The target is a TlpA family protein disulfide reductase from Gammaproteobacteria: MKKITQWLGVAVLTVSSTLTMAADTLNLDAYKGKVVYVDFWASWCGPCRESFPWMKKIQQQYGKDGLVVIAVNVDQEKKLADDFLTEFKPEFKVLFDKEGKLADDFKVSSMPSSYVIDREGKPRFKHKGFHGNKQAQYESELLSLLNEK

The starting binder is a nanobody (VHH) of 124 residues: QVQLQESGGGLVQPGGSLRLSCAASGFDFDNYAESWVRQAPEKGLEWVSTINTFGGSTYYKDSVKGRFTVSRDNAKNTLYLQMNSLKPEDAAQYYCARGGPPGPSGKRIFFYLRGQGTQVTVSS

The predicted pose of the binder on its target:
Amino acid sequence: MKKITQWLGVAVLTVSSTLTMAADTLNLDAYKGKVVYVDFWASWCGPCRESFPWMKKIQQQYGKDGLVVIAVNVDQEKKLADDFLTEFKPEFKVLFDKEGKLADDFKVSSMPSSYVIDREGKPRFKHKGFHGNKQAQYESELLSLLNEK
Amino acid sequence: QVQLQESGGGLVQPGGSLRLSCAASGFDFDNYAESWVRQAPEKGLEWVSTINTFGGSTYYKDSVKGRFTVSRDNAKNTLYLQMNSLKPEDAAQYYCARGGPPGPSGKRIFFYLRGQGTQVTVSS
Repeated sequence: MKKITQWLGVAVLTVSSTLTMAADTLNLDAYKGKVVYVDFWASWCGPCRESFPWMKKIQQQYGKDGLVVIAVNVDQEKKLADDFLTEFKPEFKVLFDKEGKLADDFKVSSMPSSYVIDREGKPRFKHKGFHGNKQAQYESELLSLLNEK
Repeated sequence: QVQLQESGGGLVQPGGSLRLSCAASGFDFDNYAESWVRQAPEKGLEWVSTINTFGGSTYYKDSVKGRFTVSRDNAKNTLYLQMNSLKPEDAAQYYCARGGPPGPSGKRIFFYLRGQGTQVTVSS
């Protein structure tokens, strides 16, 4: 009998990745074969207001090439996040880190923080902040990973 | 380099008022949320208030709601904290910080301290 990680057994709360909880778990195995751009953001984050239009653009432009943008919210009050999302209307996946586990696992220390994960699930790039003058560099990094087989 | 300089602390009686200021430089002040945090002797840092630059949204720790008002003047790169109805429990070193409130667990911090702080003392 096969166990799903984290729900049973070991009395240490092991959790299997196949039944991913909505906002509490990011299962990178489900994205093997895709380049994943993970962005941590908050409603109070000024540079996040610049990164969201850019993330919407790259998701639209590169989604068919295997790019998946996932924005992870760290606000304590979900209404603040919802108000932000109503304004920016992202066309990419949004997760809510309502217990802070994802931010802890990625060791997020500034806002925004982003992580680029290749098709094999390996982290390849990390960005602290979002700098408008580096958008060409960010896109070049994505393209390089999208072009790997 | 990020610089934050707090001022306006002092000694007040319970029920009194103080207005703290924070002069900021070395970054694009207009584009960042700013917070007030405090530390009483031999205690950890405690988040007090945040003001977002967009739309002027404000956030307060429950124990200071209705007594404290955070504000900012982006033309002067200055953050303010108006503290009314001060209590002995408000006595602390007050710092301004670039960043927002703690995350949902209360453990992950997203703010950055640089100043020396300003002392608020409340005595009967």

Residues are numbered sequentially along each chain, not by an antibody scheme. The site spans loops and helices of the target, including Trp44 to Arg49, Val74 to Gln76, and Lys98 to Met111. The binder's CDR1 and CDR2 meet the first stretch, while CDR3 reaches all three. All structures, and all verdicts on whether a mutation helps, harms or spares binding, are computed rather than measured. Each mutant is made from, and compared with, the running best.

## Mutant 1: I109L

Ile109, in the binder's CDR3, only grazes target Ser109. I109L is expected to raise affinity for the target, and the mutant becomes the running best. Leu109 lies lightly against target Val108 and Ser109. Removing a branch next to the backbone may ease the loop's conformation, but such slight contacts do not explain the gain.

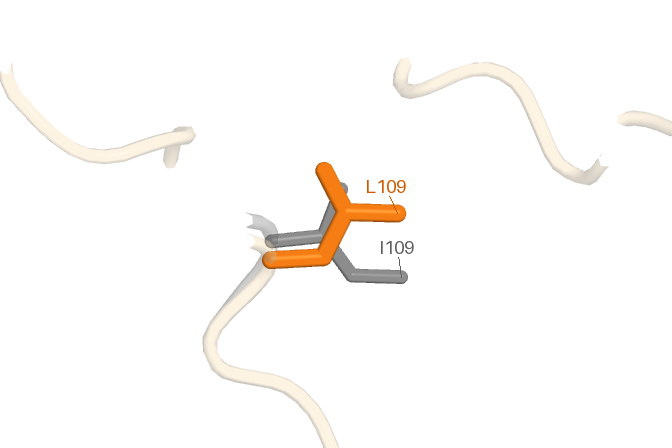
I109L, with no target residue near enough to draw; close-ups show the old side chain in gray, the new in orange and target residues in blue. Throughout, dashed lines are the polar contacts of just the one model drawn; the discussion ignores those that don't recur across predictions.

## Mutant 2: E34M and T53P

Neither Glu34 in CDR1 nor Thr53 in CDR2 makes steady contact with the target. Swapping in E34M and T53P is predicted to make the nanobody a stronger binder, and both are carried forward. Met34 still has no stable partner on the target, while Pro53 brushes target Trp44. The benefit may lie in how the binder's loops are supported, and it cannot be assigned to either mutation.

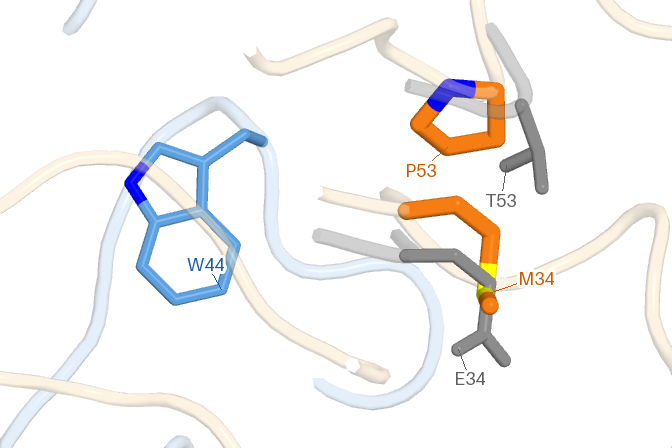
T53P and E34M, with target Trp44.

## Mutant 3: R108Y

Arg108 in CDR3 rests against target Ala103, Asp104 and Lys107, forms a salt bridge with that aspartate, and hydrogen-bonds to the backbone of target Val108. R108Y greatly weakens predicted affinity and is discarded. The mutant cannot be placed reliably on the target. Tyrosine lacks the positive charge and probably cannot reproduce arginine's polar bonds.

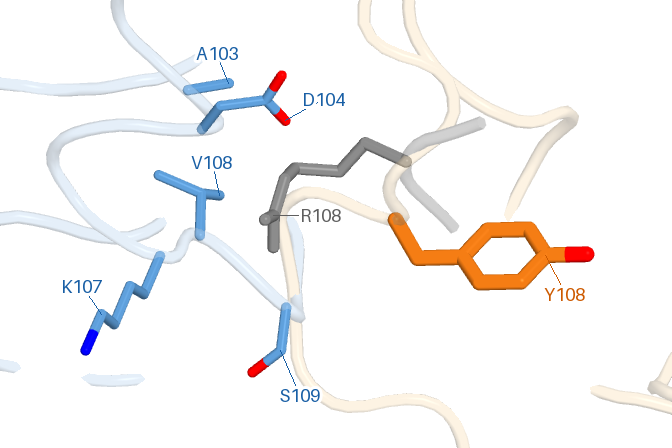
R108Y laid onto the earlier pose, with target Ala103, Asp104, Lys107 and Val108.

## Mutant 4: F110I

Phe110 in CDR3 sits in a hydrophobic pocket formed by target Trp44, Val74, Ala103, Val108 and Met111. As modelled, F110I is a large loss for binding, and the running best stands. No convincing complex emerges. Isoleucine is also hydrophobic, which suggests that the pocket needs the size and flat shape of the ring as well.

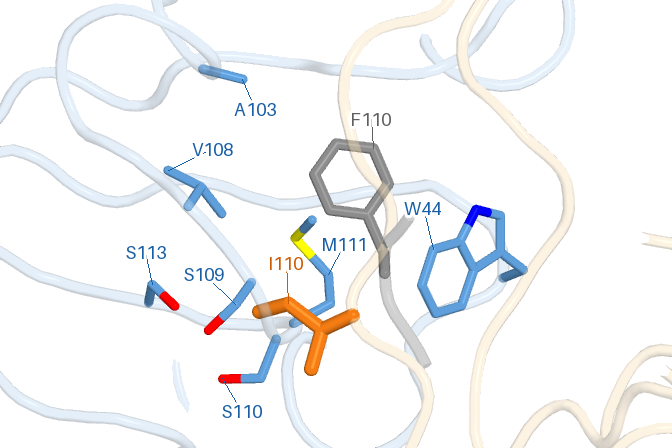
F110I laid onto the earlier pose, with target Trp44, Ala103, Val108 and Met111.

## Mutant 5: Y32L, F54Y and G103E

Binder Tyr32 leans on target Pro47, binder Phe54 lies against target Arg49, and the backbone of binder Gly103 hydrogen-bonds to target Gln76. In the variant with Y32L, F54Y and G103E, predicted recognition of the target is far poorer, and none is kept. The binding mode becomes uncertain. Glutamate may strain a turn suited to glycine, but with every CDR altered the cause is unresolved.

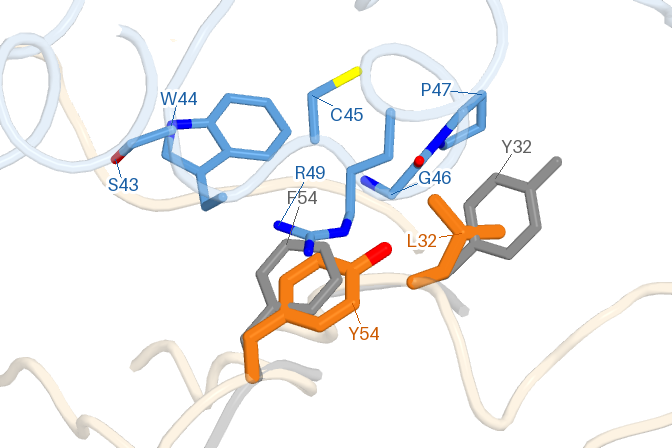
F54Y and Y32L laid onto the earlier pose, with target Trp44, Gly46, Pro47 and Arg49.

## Mutant 6: N31P

Asn31 in CDR1 sits against target Gly46, in a helix. N31P is expected to lower affinity, so asparagine stays. Pro31 only skims target Gly46 and Pro47. Its ring restricts the backbone and may keep CDR1 from settling closely on the helix.

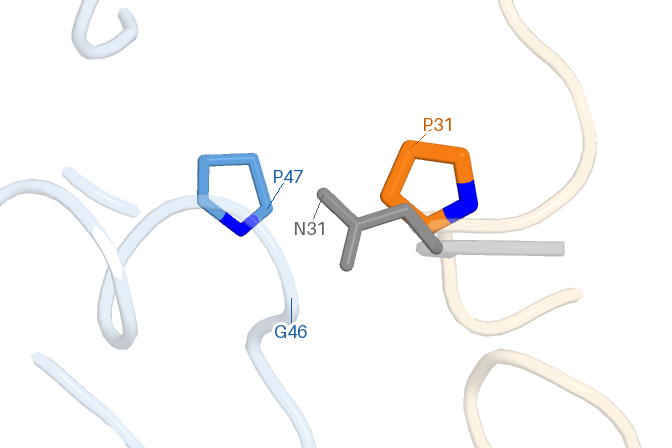
N31P, with target Gly46 and Pro47.

## Mutant 7: N31V and G103V

Binder Asn31 contacts target Gly46, and binder Gly103 bonds through its backbone to target Gln76. Introducing N31V and G103V is predicted to leave a much weaker binder, and both are dropped. No dependable pose is found. Branched valine tolerates far fewer backbone conformations than glycine and could distort CDR3, although N31V may also contribute.

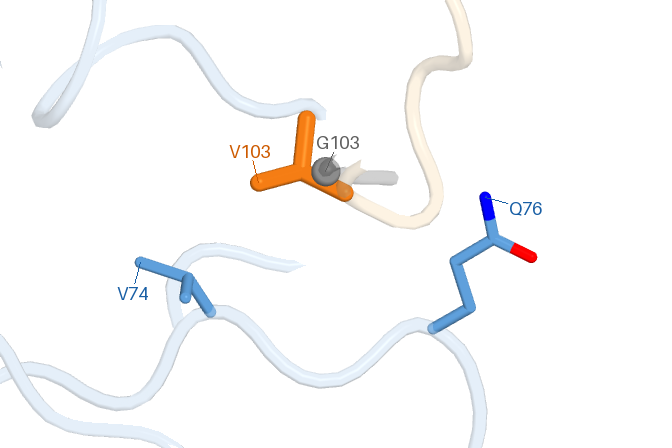
G103V laid onto the earlier pose, with target Val74 and Gln76.

## Mutant 8: R108W

This mutation replaces the binder arginine that pairs with target Asp104 and bonds to the backbone of target Val108. R108W sharply weakens computed affinity, so Arg108 remains. The complex is no longer well defined. As with tyrosine, aromatic surface seems a poor substitute for a flexible, positively charged side chain.

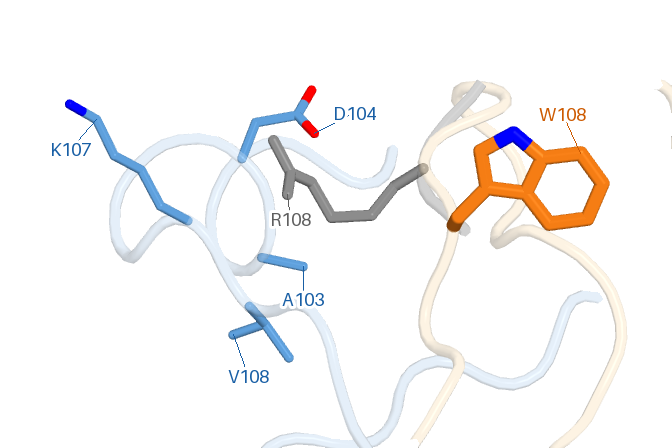
R108W laid onto the earlier pose, with target Ala103, Asp104, Lys107 and Val108.

## Mutant 9: F54W and F110H

Binder Phe54 contacts target Arg49, while binder Phe110 fills the hydrophobic pocket. By prediction, F54W with F110H is a heavy loss for binding, and neither is retained. The mutant has no trustworthy placement. Histidine is smaller and more polar than phenylalanine and probably suits the pocket poorly, but its effect cannot be separated from that of the bulkier Trp54.

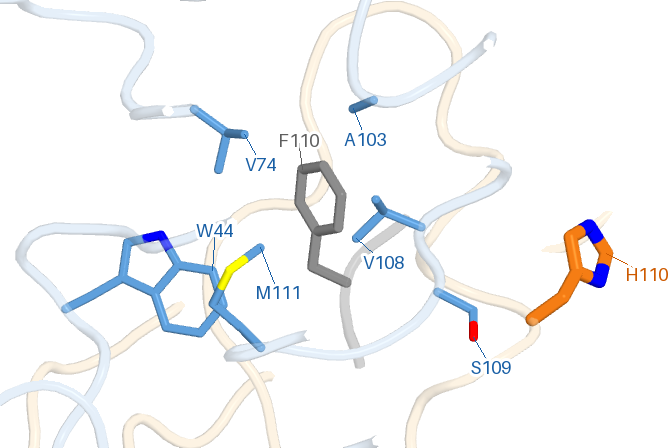
F110H laid onto the earlier pose, with target Trp44, Val74, Ala103, Val108 and Met111.

## Mutant 10: F54Y and F110W

The same binder phenylalanines, one beside target Arg49 and one in the pocket, are now both enlarged. In the variant with F54Y and F110W, modelled recognition is much poorer, and the running best is unchanged.

Tyr54 still meets target Arg49, and Trp110 occupies the pocket but loses target Val108. Elsewhere, binder Gly103 loses its hydrogen bond to target Gln76, binder Arg108 leaves target Lys107, and binder Pro104 trades target Glu99 for Asp75 and Gln76. The larger indole plausibly displaces CDR3, though this pair does not isolate it.

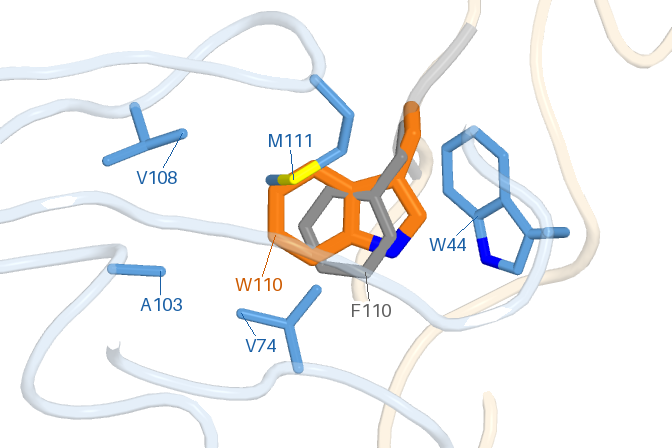
F110W, with the old binder laid onto the new pose, among target Trp44, Val74, Ala103, Val108 and Met111.

## Mutant 11: Y32T, G103R and P104L

Binder Tyr32 and Gly103 engage target Pro47 and Gln76 respectively, and binder Pro104 nestles against target Val74, Lys98 and Glu99. Y32T, G103R and P104L together are expected to lower affinity greatly and are set aside. Their contacts cannot be assigned with confidence. Replacing the glycine and proline may undo a CDR3 turn, while threonine offers less packing surface than tyrosine.

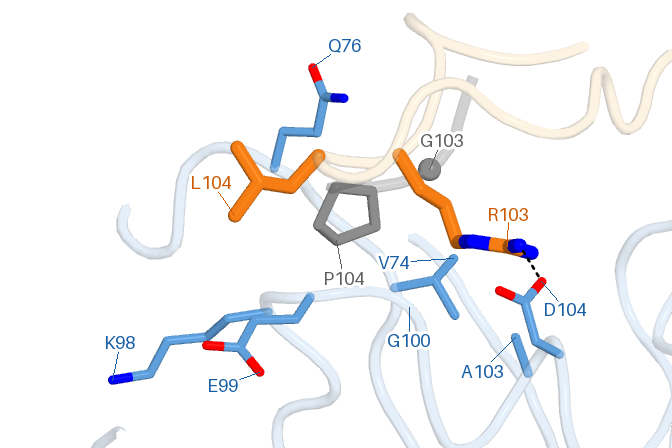
G103R and P104L, with target Val74, Gln76, Lys98 and Glu99.

## Mutant 12: N31M and A33H

In CDR1, Asn31 touches target Gly46 and Ala33 abuts target Trp44. Swapping in N31M and A33H is predicted to give a far weaker binder, so neither is kept. No reliable complex results. Histidine may crowd the tryptophan where a methyl group fits, although methionine could share responsibility.

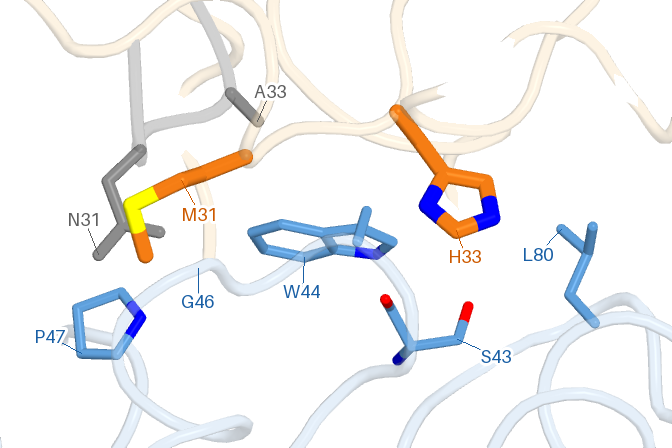
N31M and A33H, with target Trp44, Gly46, Pro47 and Leu80.

## Mutant 13: F110W

Here binder Phe110, in the pocket bounded by target Trp44 and Met111, is changed alone. F110W severely weakens predicted affinity and is rejected. The binder's position is left uncertain. Tryptophan is therefore damaging even without F54Y, most likely because it is too bulky.

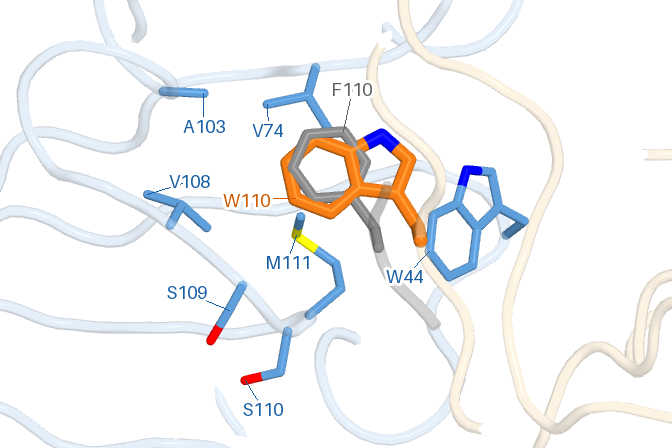
F110W, with target Trp44, Val74, Ala103, Val108 and Met111.

## Mutant 14: P101V, G103L and L109Q

Within CDR3, Pro101 lies on target Trp44, Gly103 bonds to target Gln76, and Leu109 grazes target Ser109. The combination of P101V, G103L and L109Q is a large computed loss for binding and goes no further. No credible binding mode is obtained. Losing both a rigid proline and a permissive glycine probably reshapes the loop, but no single mutation can be blamed.

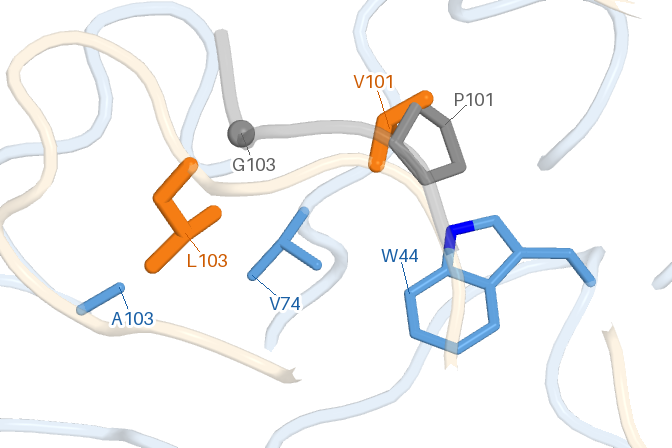
G103L and P101V laid onto the earlier pose, with target Trp44, Val74 and Ala103.

## Mutant 15: P53G, F110Y and Y112D

In the binder, Pro53 brushes target Trp44, Phe110 fills the pocket, and Tyr112 in CDR3 has no lasting target contact. In the variant with P53G, F110Y and Y112D, predicted recognition is better, and all three enter the running best.

Gly53 makes no steady contact. Tyr110 stays in the pocket, losing target Ala103 and gaining target Ser109, while Asp112 just reaches target Ser110. Tyrosine's similar ring apparently fits, and aspartate may suit the polar serine, but the source of the gain is not isolated.

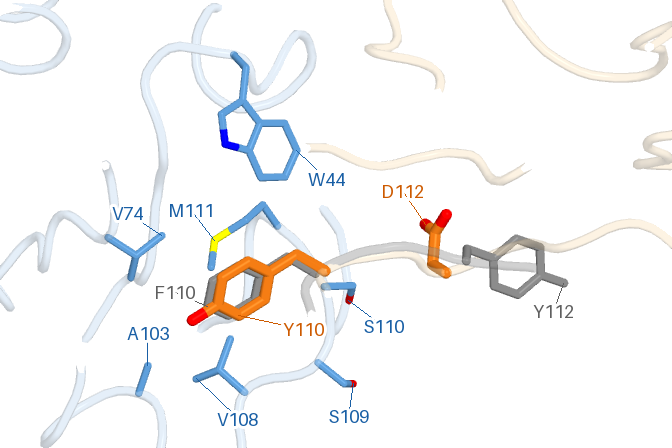
F110Y and Y112D, with target Trp44, Val74, Ser109, Ser110 and Met111.

## Mutant 16: S105N, L109Q and F111Q

In CDR3, Ser105 skims target Glu99, Gly100 and Asp104. Binder Leu109 grazes target Ser109, whose backbone hydrogen-bonds to that of binder Phe111. S105N, L109Q and F111Q are expected to lower affinity and are not adopted.

Asn105 now contacts target Glu99 and bonds to its backbone, and Gln109 still grazes target Ser109, but Gln111 loses steady contact. The new bond evidently does not compensate, perhaps because the hydrophobic side chains help align the CDR3 backbone with the target's.

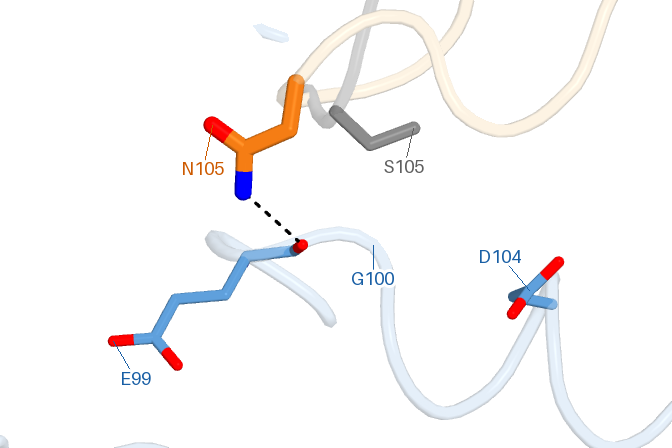
S105N, with target Glu99, Gly100 and Asp104.

## Mutant 17: Y59W, P101D and G103P

Tyr59 in CDR2 lightly touches target Leu80, while binder Pro101 and Gly103 engage target Trp44 and Gln76. Introducing Y59W, P101D and G103P is predicted to leave a much weaker binder, and the running best stands. The mutant has no well-supported pose. A charge against the tryptophan and a constrained backbone at binder position 103 are both plausible causes, and a contribution from Y59W is not excluded.

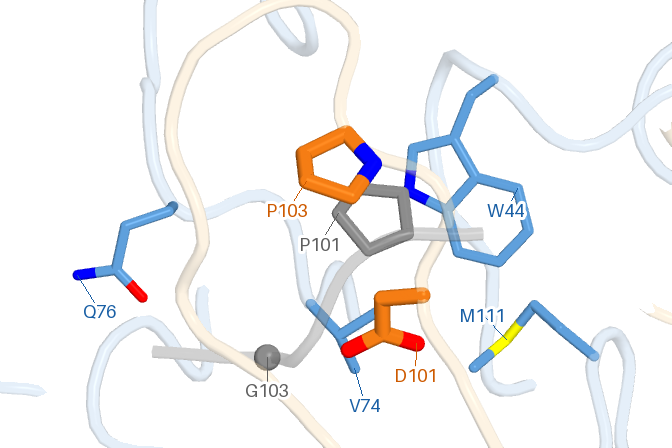
P101D and G103P laid onto the earlier pose, with target Trp44, Val74, Gln76 and Met111.

## Mutant 18: N52D, S57T and Y110F

In CDR2, Asn52 rests on target Trp44 and Ser57 has no steady target contact; binder Tyr110 occupies the pocket. Combining N52D, S57T and Y110F improves predicted affinity, and all are kept. Asp52 only grazes target Trp44, Thr57 remains without a contact, and Phe110 regains target Ala103 while keeping target Ser109. Removing a hydroxyl from nonpolar surroundings may help, though the CDR2 mutations could also contribute.

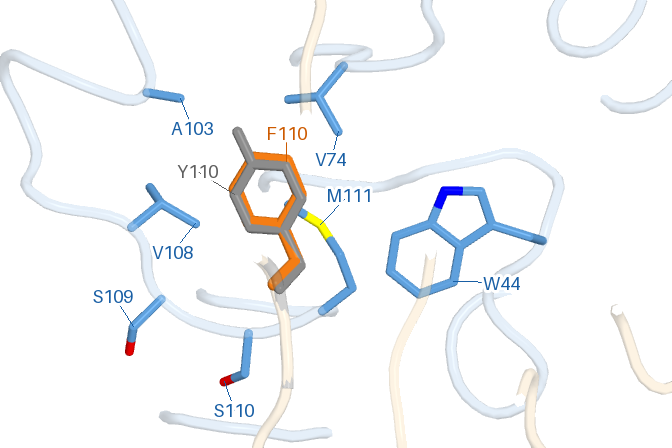
Y110F, with target Trp44, Val74, Ala103, Val108, Ser109 and Met111.

## What the target wants from a binder

Mutant 18 is the overall best and is predicted to bind far better than the start. Its sequence is: QVQLQESGGGLVQPGGSLRLSCAASGFDFDNYAMSWVRQAPEKGLEWVSTIDGFGGTTYYKDSVKGRFTVSRDNAKNTLYLQMNSLKPEDAAQYYCARGGPPGPSGKRLFFDLRGQGTQVTVSS

Its net mutations are E34M, N52D, T53G, S57T, I109L and Y112D.

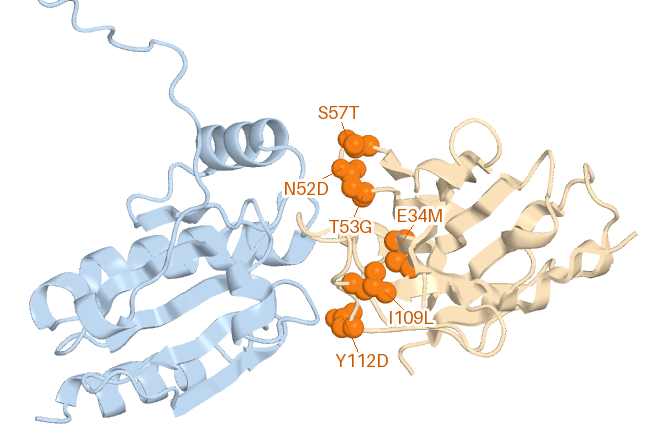
The final complex, with the target pale blue, the binder pale orange and side chains that differ from the start as orange spheres.

The predictions favor an interface carried by CDR3, with the clearest evidence at binder positions 108 and 110. Position 108 calls for arginine, which reaches target Asp104 and the backbone of target Val108; tyrosine and tryptophan are strongly disfavored. Position 110 calls for a phenylalanine-sized ring in the hydrophobic pocket. Tyrosine is tolerated there in combination, whereas isoleucine and tryptophan are each very costly alone.

The predictions also favor keeping binder Pro101, Pro102, Gly103 and Pro104, which cover target Trp44 and Val74 and offer backbone hydrogen bonds to target Gln76. Every mutant that replaces Gly103 fares far worse, although none changes it alone. The backbone pairing of binder Phe111 with target Ser109 likewise appears worth preserving.

Around this core, binder Asn31, Tyr32, Ala33, Phe54, Tyr59 and Asp112 meet target Gly46, Pro47, Trp44, Arg49, Leu80 and Ser110, respectively. Proline is disfavored at binder position 31, while the case for a small residue at 33 and the existing rings at 32 and 54 rests on combined mutations. The net changes behind the predicted gains all lie at the edge of the interface or away from it, so the favored course is to vary the periphery while preserving the charge, ring size and loop shape at the centre.